# Mutating a nanobody against a DNA polymerase beta domain protein

The target is a DNA polymerase beta domain protein region from Tolumonas auensis.

Target sequence: MKTDEKYGLPIQVVEQLKHIFRSEPRISKVILFGSRAKGNYRNGSDIDLCIEANALTLFDLLKLSDVIEELYLPWKVDLVLMHTIDNPELLKHIQRVGLEFFSSVDEIDETL

Starting nanobody: QVQLVESGGGLVQAGGSLKVSCAASGRTSGRLNRAWFRQAPGKEREFVSGISRSGSTYYADSVKGRFTISRDNTKNTVSLQMDSLKPEDTAVYYCAAGFAVLYFNGSSRSFLYWGQGTQVTVSS

Computed backbone of the complex, before any changes:
């Protein structure tokens, strides 16, 4: 039984990322997309995350990226802000294959 | 803060080739995706090509097979080799760095840093 992985990642890594998102109250949801969401990832595949946070700017996202880099993960974490996406094919992809990685409502209930 | 400087623009005859380059400076520049956009007079800025921090490359349909993007991490430089140039490729070419996912022709509003642009003119 494999109970210590999610999205092909160690559960500890998933929890580290969730902890970072929990500490930014302007984030309402984080959606995993790309190969890890489709299930066709490789061990070295990037972690593609779409951030739902209408009050965040790209400069705020850069600061968040700095915090994530301090984890020194062996995978690249690619972030995108939902409200900056103007490409309809990317929006359709996220809608079609996206998996909820983090939700401020659910995480608050589970953490408390 | 990241600063982007384009170079290599100019005038070229149709069917010719040109290479534009974009040097980046700043502490976080190696962690950003890089892209080229272009804007012709009276038109909206459009995605041309992108390269992710992991090295994956992306092209707009209008330039596939003619343009090649490359990244030199030692010099922190991204280049766009443009072959088989057409008059409709005439535009100001802007390099960009940011967080856009490049799988689907990049979203310009996801890019945080922009160069000042370099003119490419293709004469018939």
């Amino acid at each position: 039984m494999k109970t210590d992985e999610k999205y092909g990642l160690p559960i500890q890594v998933v929890e580290q990322l969730k902890h970072i998102f929990r500490s930014e109250p302007r984030i309402s949801k984080v959606i995993l997309f790309g190969s890890r969401a489709k299930g066709n990832y490789r061990n070295g595949s990037d972690i593609d995350l779409c951030i739902e946070a209408n009050a965040l700017t790209l400069f705020d996202l850069l600061k968040l990226s700095d915090v994530i880099e301090e984890l020194y993960l062996p995978w690249k974490v690619d972030l995108v802000l939902m409200h900056t996406i103007d490409n309809p094919e990317l929006l359709k992809h996220i809608q079609r294959v996206g998996l909820e990685f983090f939700s401020s409502v659910d995480e608050i209930d589970e953490t408390l | 803060q990241v600063q982007l400087v384009e170079s290599g623009g100019g005038l070229v005859q149709a069917g010719g080739s040109l290479k534009v380059s974009c040097a980046a400076s700043g502490r976080t520049s190696g962690r950003l995706n890089r892209a080229w956009f272009r804007q012709a007079p009276g038109k909206e800025r459009e995605f041309v090509s992108g390269i992710s921090r992991s090295g994956s490359t992306y092209y707009a349909d209008s330039v596939k097979g003619r343009f090649t993007i490359s990244r030199d991490n030692t010099k922190n430089t991204v280049s766009l080799q443009m072959d088989s140039l057409k008059p409709e490729d005439t535009a100001v070419y802007y390099c960009a760095a940011g967080f856009a996912v490049l799988y689907f022709n990049g979203s310009s509003r996801s890019f945080l840093y922009w160069g000042q642009g370099t003119q490419v003119t293709v004469s018939s």

All structures and outcomes here are computed predictions, with no binding experiments behind them.

## Trial 1

Problem: The binder's Ser52 (CDR2) and Tyr103 (CDR3) make no steady target contact. Does Ser52Asp/Tyr103Met bind less well than its parent, the starting nanobody?

Solution: Yes, it is predicted to bind far less well. No reliable pose emerges, and this trial alone cannot separate the mutations.

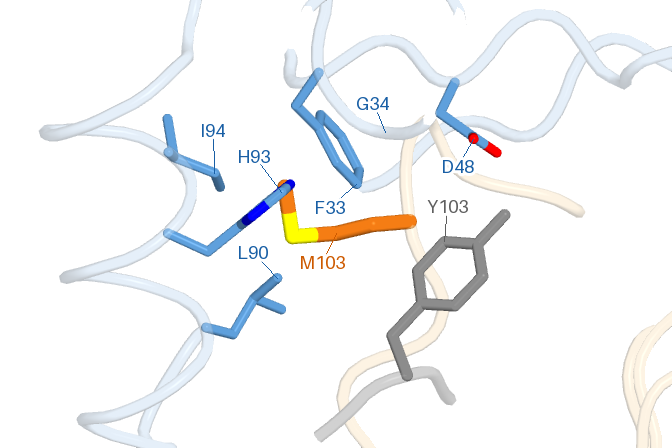
Tyr103Met overlaid on the parent near target Phe33 and His93, with the old side chain gray, the new orange and target residues blue. Dashes in these pictures mark polar contacts in a single prediction; the text follows the consensus of the predictions, so the two can differ.

## Trial 2

Problem: In CDR3, Phe104 packs against target Glu89, Leu90 and His93, and its backbone hydrogen-bonds to Asn87. Binder Arg109 touches target Thr84 and bonds to the His83 backbone. Which binds more strongly, Phe104Pro/Arg109Ser or the parent?

Solution: The parent, by a wide predicted margin. The variant has no dependable pose. Proline lacks both an aromatic ring and a backbone NH, which may contribute.

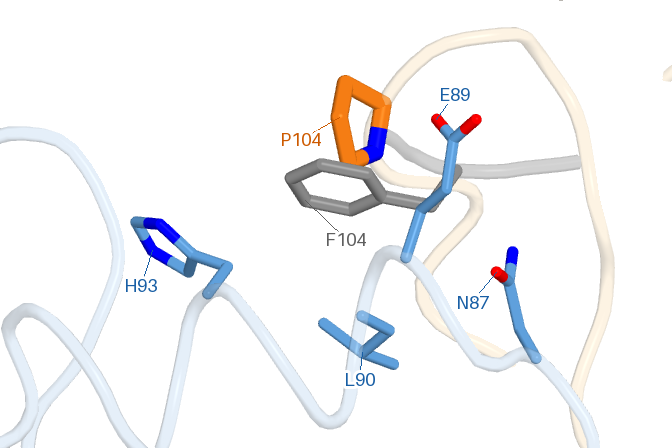
Phe104Pro beside target Asn87, Glu89, Leu90 and His93.

## Trial 3

Problem: How does Tyr103Met alone, replacing a ring without steady target contacts, compare with the parent?

Solution: Its predicted affinity falls far short, with no convincing pose. This mutation could account for trial 1, though the contacts do not explain why.

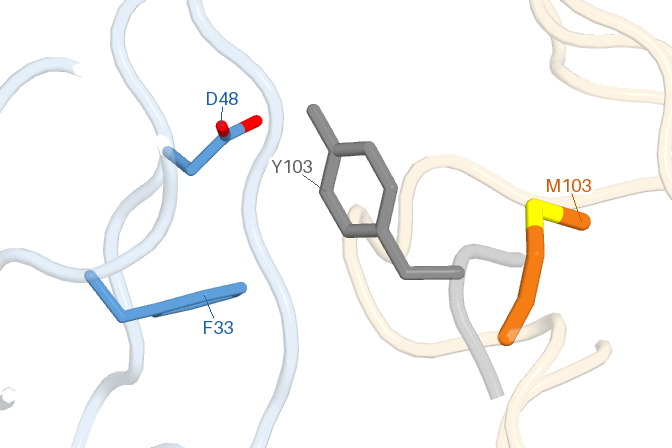
Tyr103Met overlaid on the parent near target Phe33 and Asp48.

## Trial 4

Problem: Arg53 (CDR2) forms a salt bridge with target Glu69 and lies against the like-charged Lys76. Tyr113 (CDR3) touches target Leu62. Does Arg53Leu/Tyr113Asn leave affinity intact?

Solution: No, predicted affinity drops sharply, and the pose is uncertain. Losing the charge pair, the aromatic packing or both may be responsible.

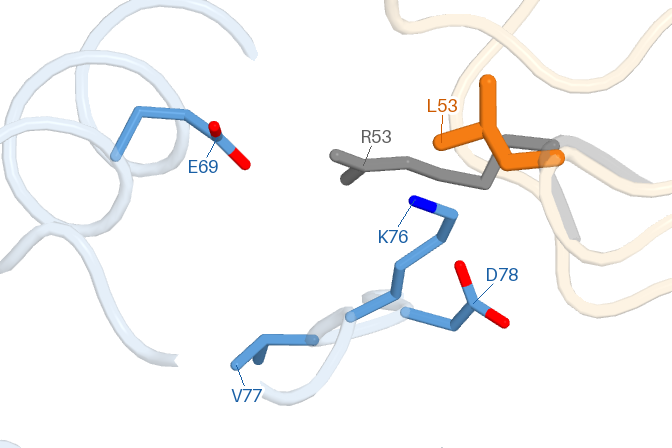
Arg53Leu overlaid on the parent near target Glu69 and Lys76.

## Trial 5

Problem: Phe99 (CDR3) rests on target Leu61, Leu62, Ser65 and Leu79, while binder Ser52 has no steady partner. Does Ser52Asp/Phe99Val gain or lose affinity?

Solution: It gains predicted affinity and becomes the parent. Asp52 forms a salt bridge with target Lys76, and Val99 still meets Leu61 and Leu62. The binder's Gly106 backbone gains a hydrogen bond to target Asn87, although some contacts elsewhere lapse, including Thr28 with target Leu62. Either the new charge pair or a better fit of the smaller hydrophobe could explain the gain.

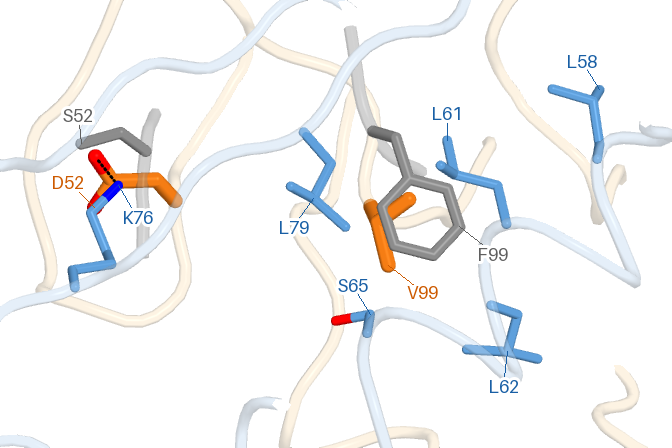
Ser52Asp/Phe99Val with target Leu61, Leu62 and Lys76.

## Trial 6

Problem: Leu32 (CDR1) grazes target Leu62, Ser54 (CDR2) touches target Lys76, and Leu112 (CDR3) sits against target Leu58, Phe59 and Leu62. Does Leu32Met/Ser54Asp/Leu112Phe bind less well than the parent?

Solution: Yes, far less well in the prediction, which settles on no pose. Phenylalanine may crowd the hydrophobic patch, but its effect is not isolated.

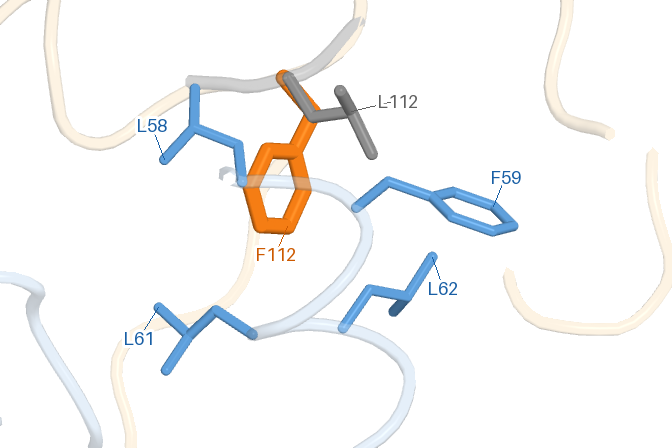
Leu112Phe overlaid on the parent near target Leu58, Phe59 and Leu62.

## Trial 7

Problem: In CDR3, Val99 touches target Leu61 and Leu62, while Ser107 hydrogen-bonds to target Asp86 and the backbone of Asp86 and Asn87. Which binds more strongly, Val99Phe/Ser107Arg or the parent?

Solution: The parent is predicted to be far stronger, and the variant cannot be placed reliably. The starting design accommodated Phe99, so suspicion falls on arginine, probably too long to reproduce serine's bonds.

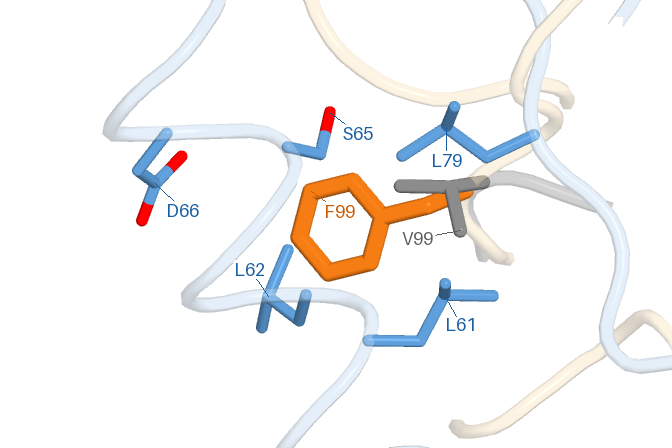
Val99Phe overlaid on the parent near target Leu61, Leu62 and Leu79.

## Trial 8

Problem: In CDR3, Ser107 bonds to target Asp86 and Asn87, Ser110 bonds to target Thr84, and Tyr113 covers target Leu62. How does Ser107Tyr/Ser110His/Tyr113Leu compare with the parent?

Solution: It falls far short in computed affinity and lacks a trustworthy pose. Rings replacing small serines plausibly push CDR3 away from the target loop.

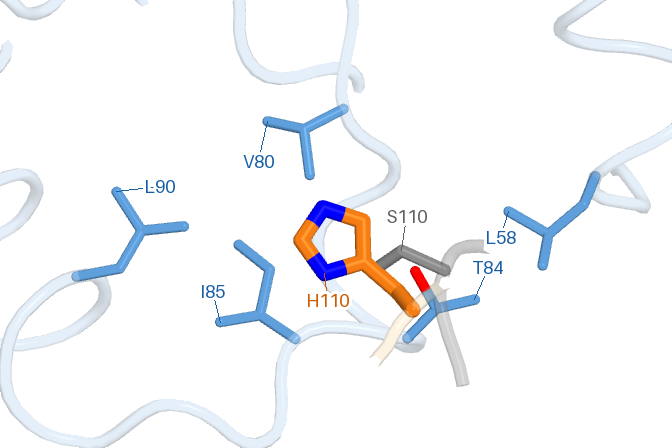
Ser110His beside target Thr84 and Ile85.

## Trial 9

Problem: Binder Arg31 (CDR1) and Arg109 form salt bridges with target Asp66 and Asp86, respectively. Does Arg31Ile/Arg109Asp leave affinity intact?

Solution: No, modelled affinity drops steeply, leaving no clear pose. Both positive charges disappear, and the new aspartate may repel target Asp86.

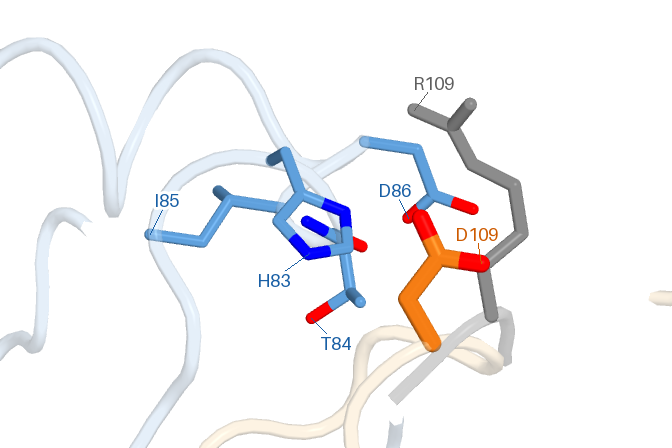
Arg109Asp overlaid on the parent near target Thr84 and Asp86.

## Trial 10

Problem: Val101 (CDR3) leans on target Val80. Does Val101Thr gain or lose affinity?

Solution: It gains predicted affinity and is carried forward. Thr101 contacts target Phe33 and Val80 and makes a backbone-to-backbone hydrogen bond with Leu79. Binder Val99 reaches target Ser65, while binder Tyr103 trades target Asp48 for Gly34 and His93. Threonine keeps valine's branched shape but adds a hydroxyl, which may seat the loop better on this partly polar surface.

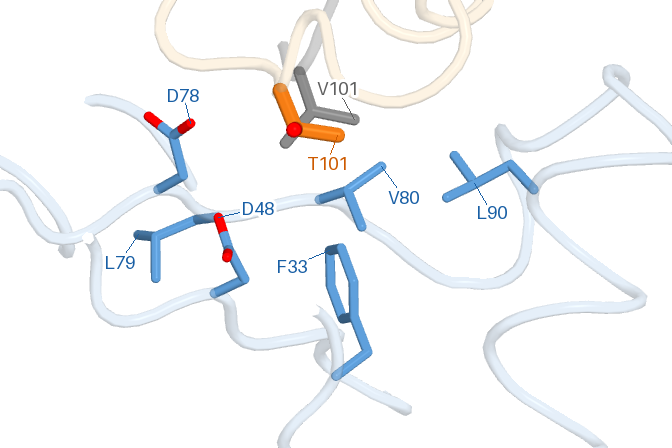
Val101Thr with target Phe33, Leu79 and Val80.

## Trial 11

Problem: Binder Ser54 only brushes target Lys76, and Tyr103 now rests on target Phe33, Gly34 and His93. Does Ser54Gly/Tyr103Met bind less well than the parent?

Solution: No, it is predicted to bind about as well, and the parent stays. Met103 retains target Phe33 and Gly34, binder Arg27 replaces Arg31 opposite target Asp66, and Thr101 loses its backbone bond. The contrast with trial 3 suggests that methionine's cost depends on the surrounding binder sequence.

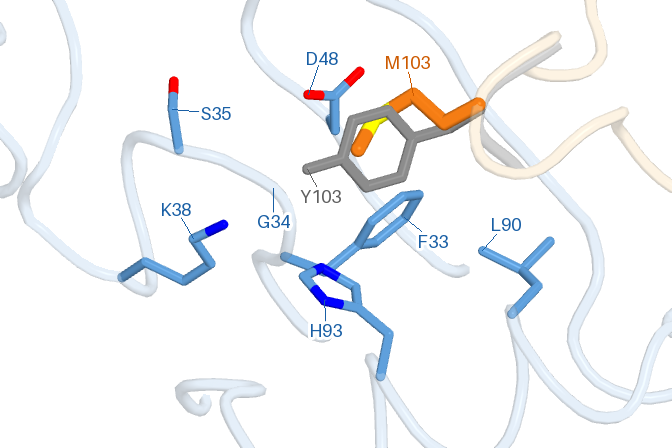
Tyr103Met with target Phe33, Gly34 and His93.

## Trial 12

Problem: Binder Ser107 touches target Ile85 and bonds to Asp86 and Asn87. Binder Leu112 meets target Leu58, Phe59 and Leu62. Which binds more strongly, Ser107Leu/Leu112Met or the parent?

Solution: The prediction heavily favors the parent. Met112 keeps the same partners, but Leu107 merely packs against target Asn87 and Leu90. Binder Gly106 also loses its hydrogen bond, and Thr101 its packing. The lost polar network around position 107 is the likelier cause.

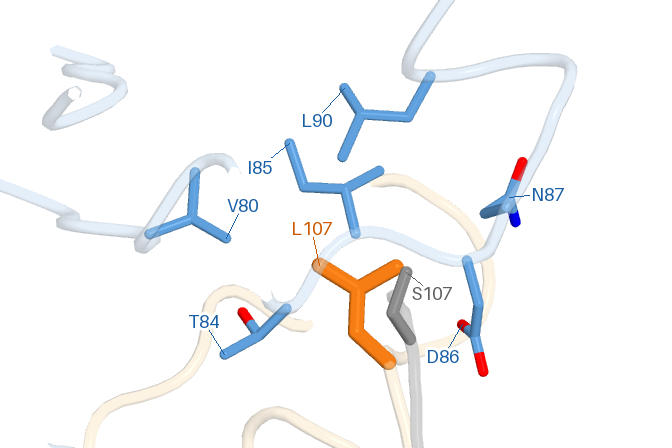
Ser107Leu with target Asp86, Asn87 and Leu90.

## Trial 13

Problem: Phe111 (CDR3) makes only glancing contact with target Leu58. How does Phe111Leu compare with the parent?

Solution: Its expected affinity is far lower, with no reliable pose. Target contacts do not explain this; perhaps the ring supports the shape of CDR3.

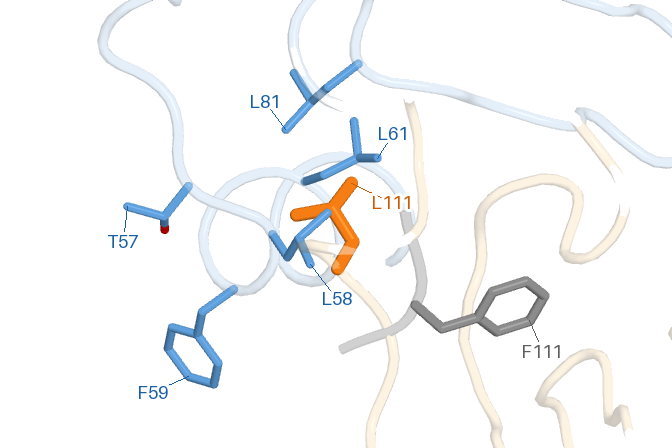
Phe111Leu overlaid on the parent near target Leu58.

## Trial 14

Problem: Binder Arg31 pairs with target Asp66, while Ser107 and Arg109 both engage target Asp86. Does Arg31Ile/Ser107Arg/Arg109Lys leave affinity intact?

Solution: No, predicted affinity plunges, and the pose is unresolved. Lysine preserves the charge at 109, so losing the Arg31 salt bridge or the serine's hydrogen bonds seems more likely to matter.

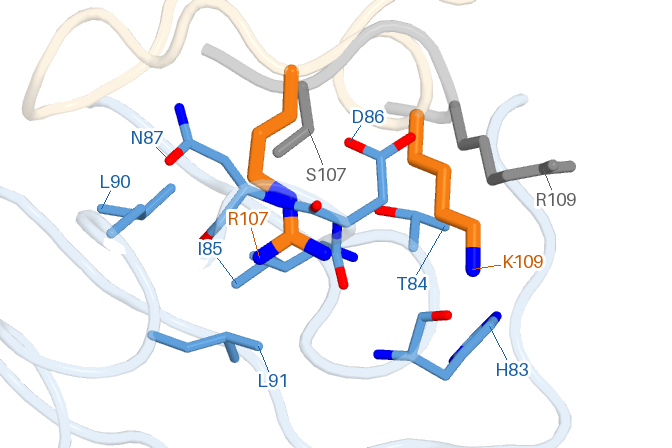
Ser107Arg/Arg109Lys overlaid on the parent near target Thr84, Asp86 and Asn87.

## Trial 15

Problem: Binder Leu32 skims target Leu62, Arg53 pairs with target Glu69, and Leu112 covers target Leu58, Phe59 and Leu62. Does Leu32Thr/Arg53Tyr/Leu112Phe gain or lose affinity?

Solution: It loses a great deal of predicted affinity and finds no secure pose. A broken salt bridge or crowding at 112 would echo trials 4 and 6, though neither is isolated.

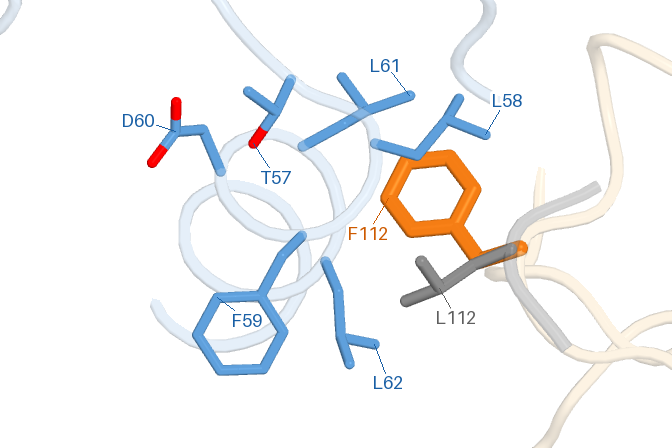
Leu112Phe overlaid on the parent near target Leu58, Phe59 and Leu62.

## Trial 16

Problem: Asn33 (CDR1), Ser54 (CDR2) and Asn105 (CDR3) lightly touch target Asp78, Lys76 and Asn87, respectively. Does Asn33Asp/Ser54Gly/Asn105Gly bind less well than the parent?

Solution: No, it is predicted to bind better and is kept. The contacts do not explain why: Asp33 sits near the like-charged target Asp78, both glycines remain marginal, and binder Thr101 loses its backbone bond. Glycine might relieve strain in the loops.

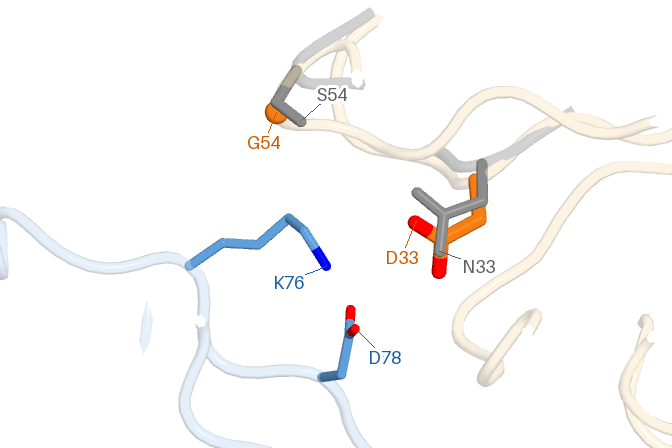
Asn33Asp/Ser54Gly with target Lys76 and Asp78.

## What this target wants

The best design carries Asn33Asp/Ser52Asp/Ser54Gly/Phe99Val/Val101Thr/Asn105Gly. Its interface is confidently modelled, and it is predicted to bind far better than the starting nanobody.

Final sequence: QVQLVESGGGLVQAGGSLKVSCAASGRTSGRLDRAWFRQAPGKEREFVSGIDRGGSTYYADSVKGRFTISRDNTKNTVSLQMDSLKPEDTAVYYCAAGVATLYFGGSSRSFLYWGQGTQVTVSS

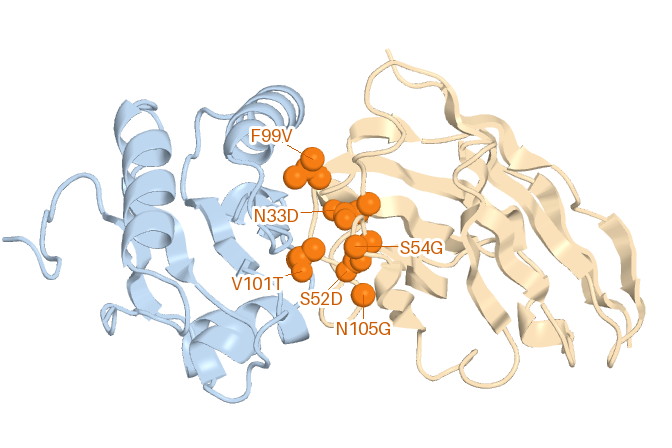
The final complex, with the target pale blue, the binder pale orange and mutated side chains as orange spheres.

The predictions favor an interface carried mainly by CDR3. Binder Val99, Leu112 and Tyr113 supply hydrophobic cover for the target helix bearing Leu58, Phe59, Leu61 and Leu62. Threonine is preferred to valine at 101, against target Phe33 and Val80, while the binder's aromatic Tyr103 and Phe104 gather around target His93. Small hydrogen-bonding serines at 107 and 110 suit the target stretch from Thr84 to Asn87. In CDR2, positive Arg53 complements target Glu69, and acidic Asp52 lies against target Lys76.

The predictions discourage bulky replacements for those serines, phenylalanine at 112, proline at 104 and removal of the interface arginines, although all of that evidence comes from combined mutations. They also favor keeping binder Phe111: a residue with little target contact is not necessarily free to change.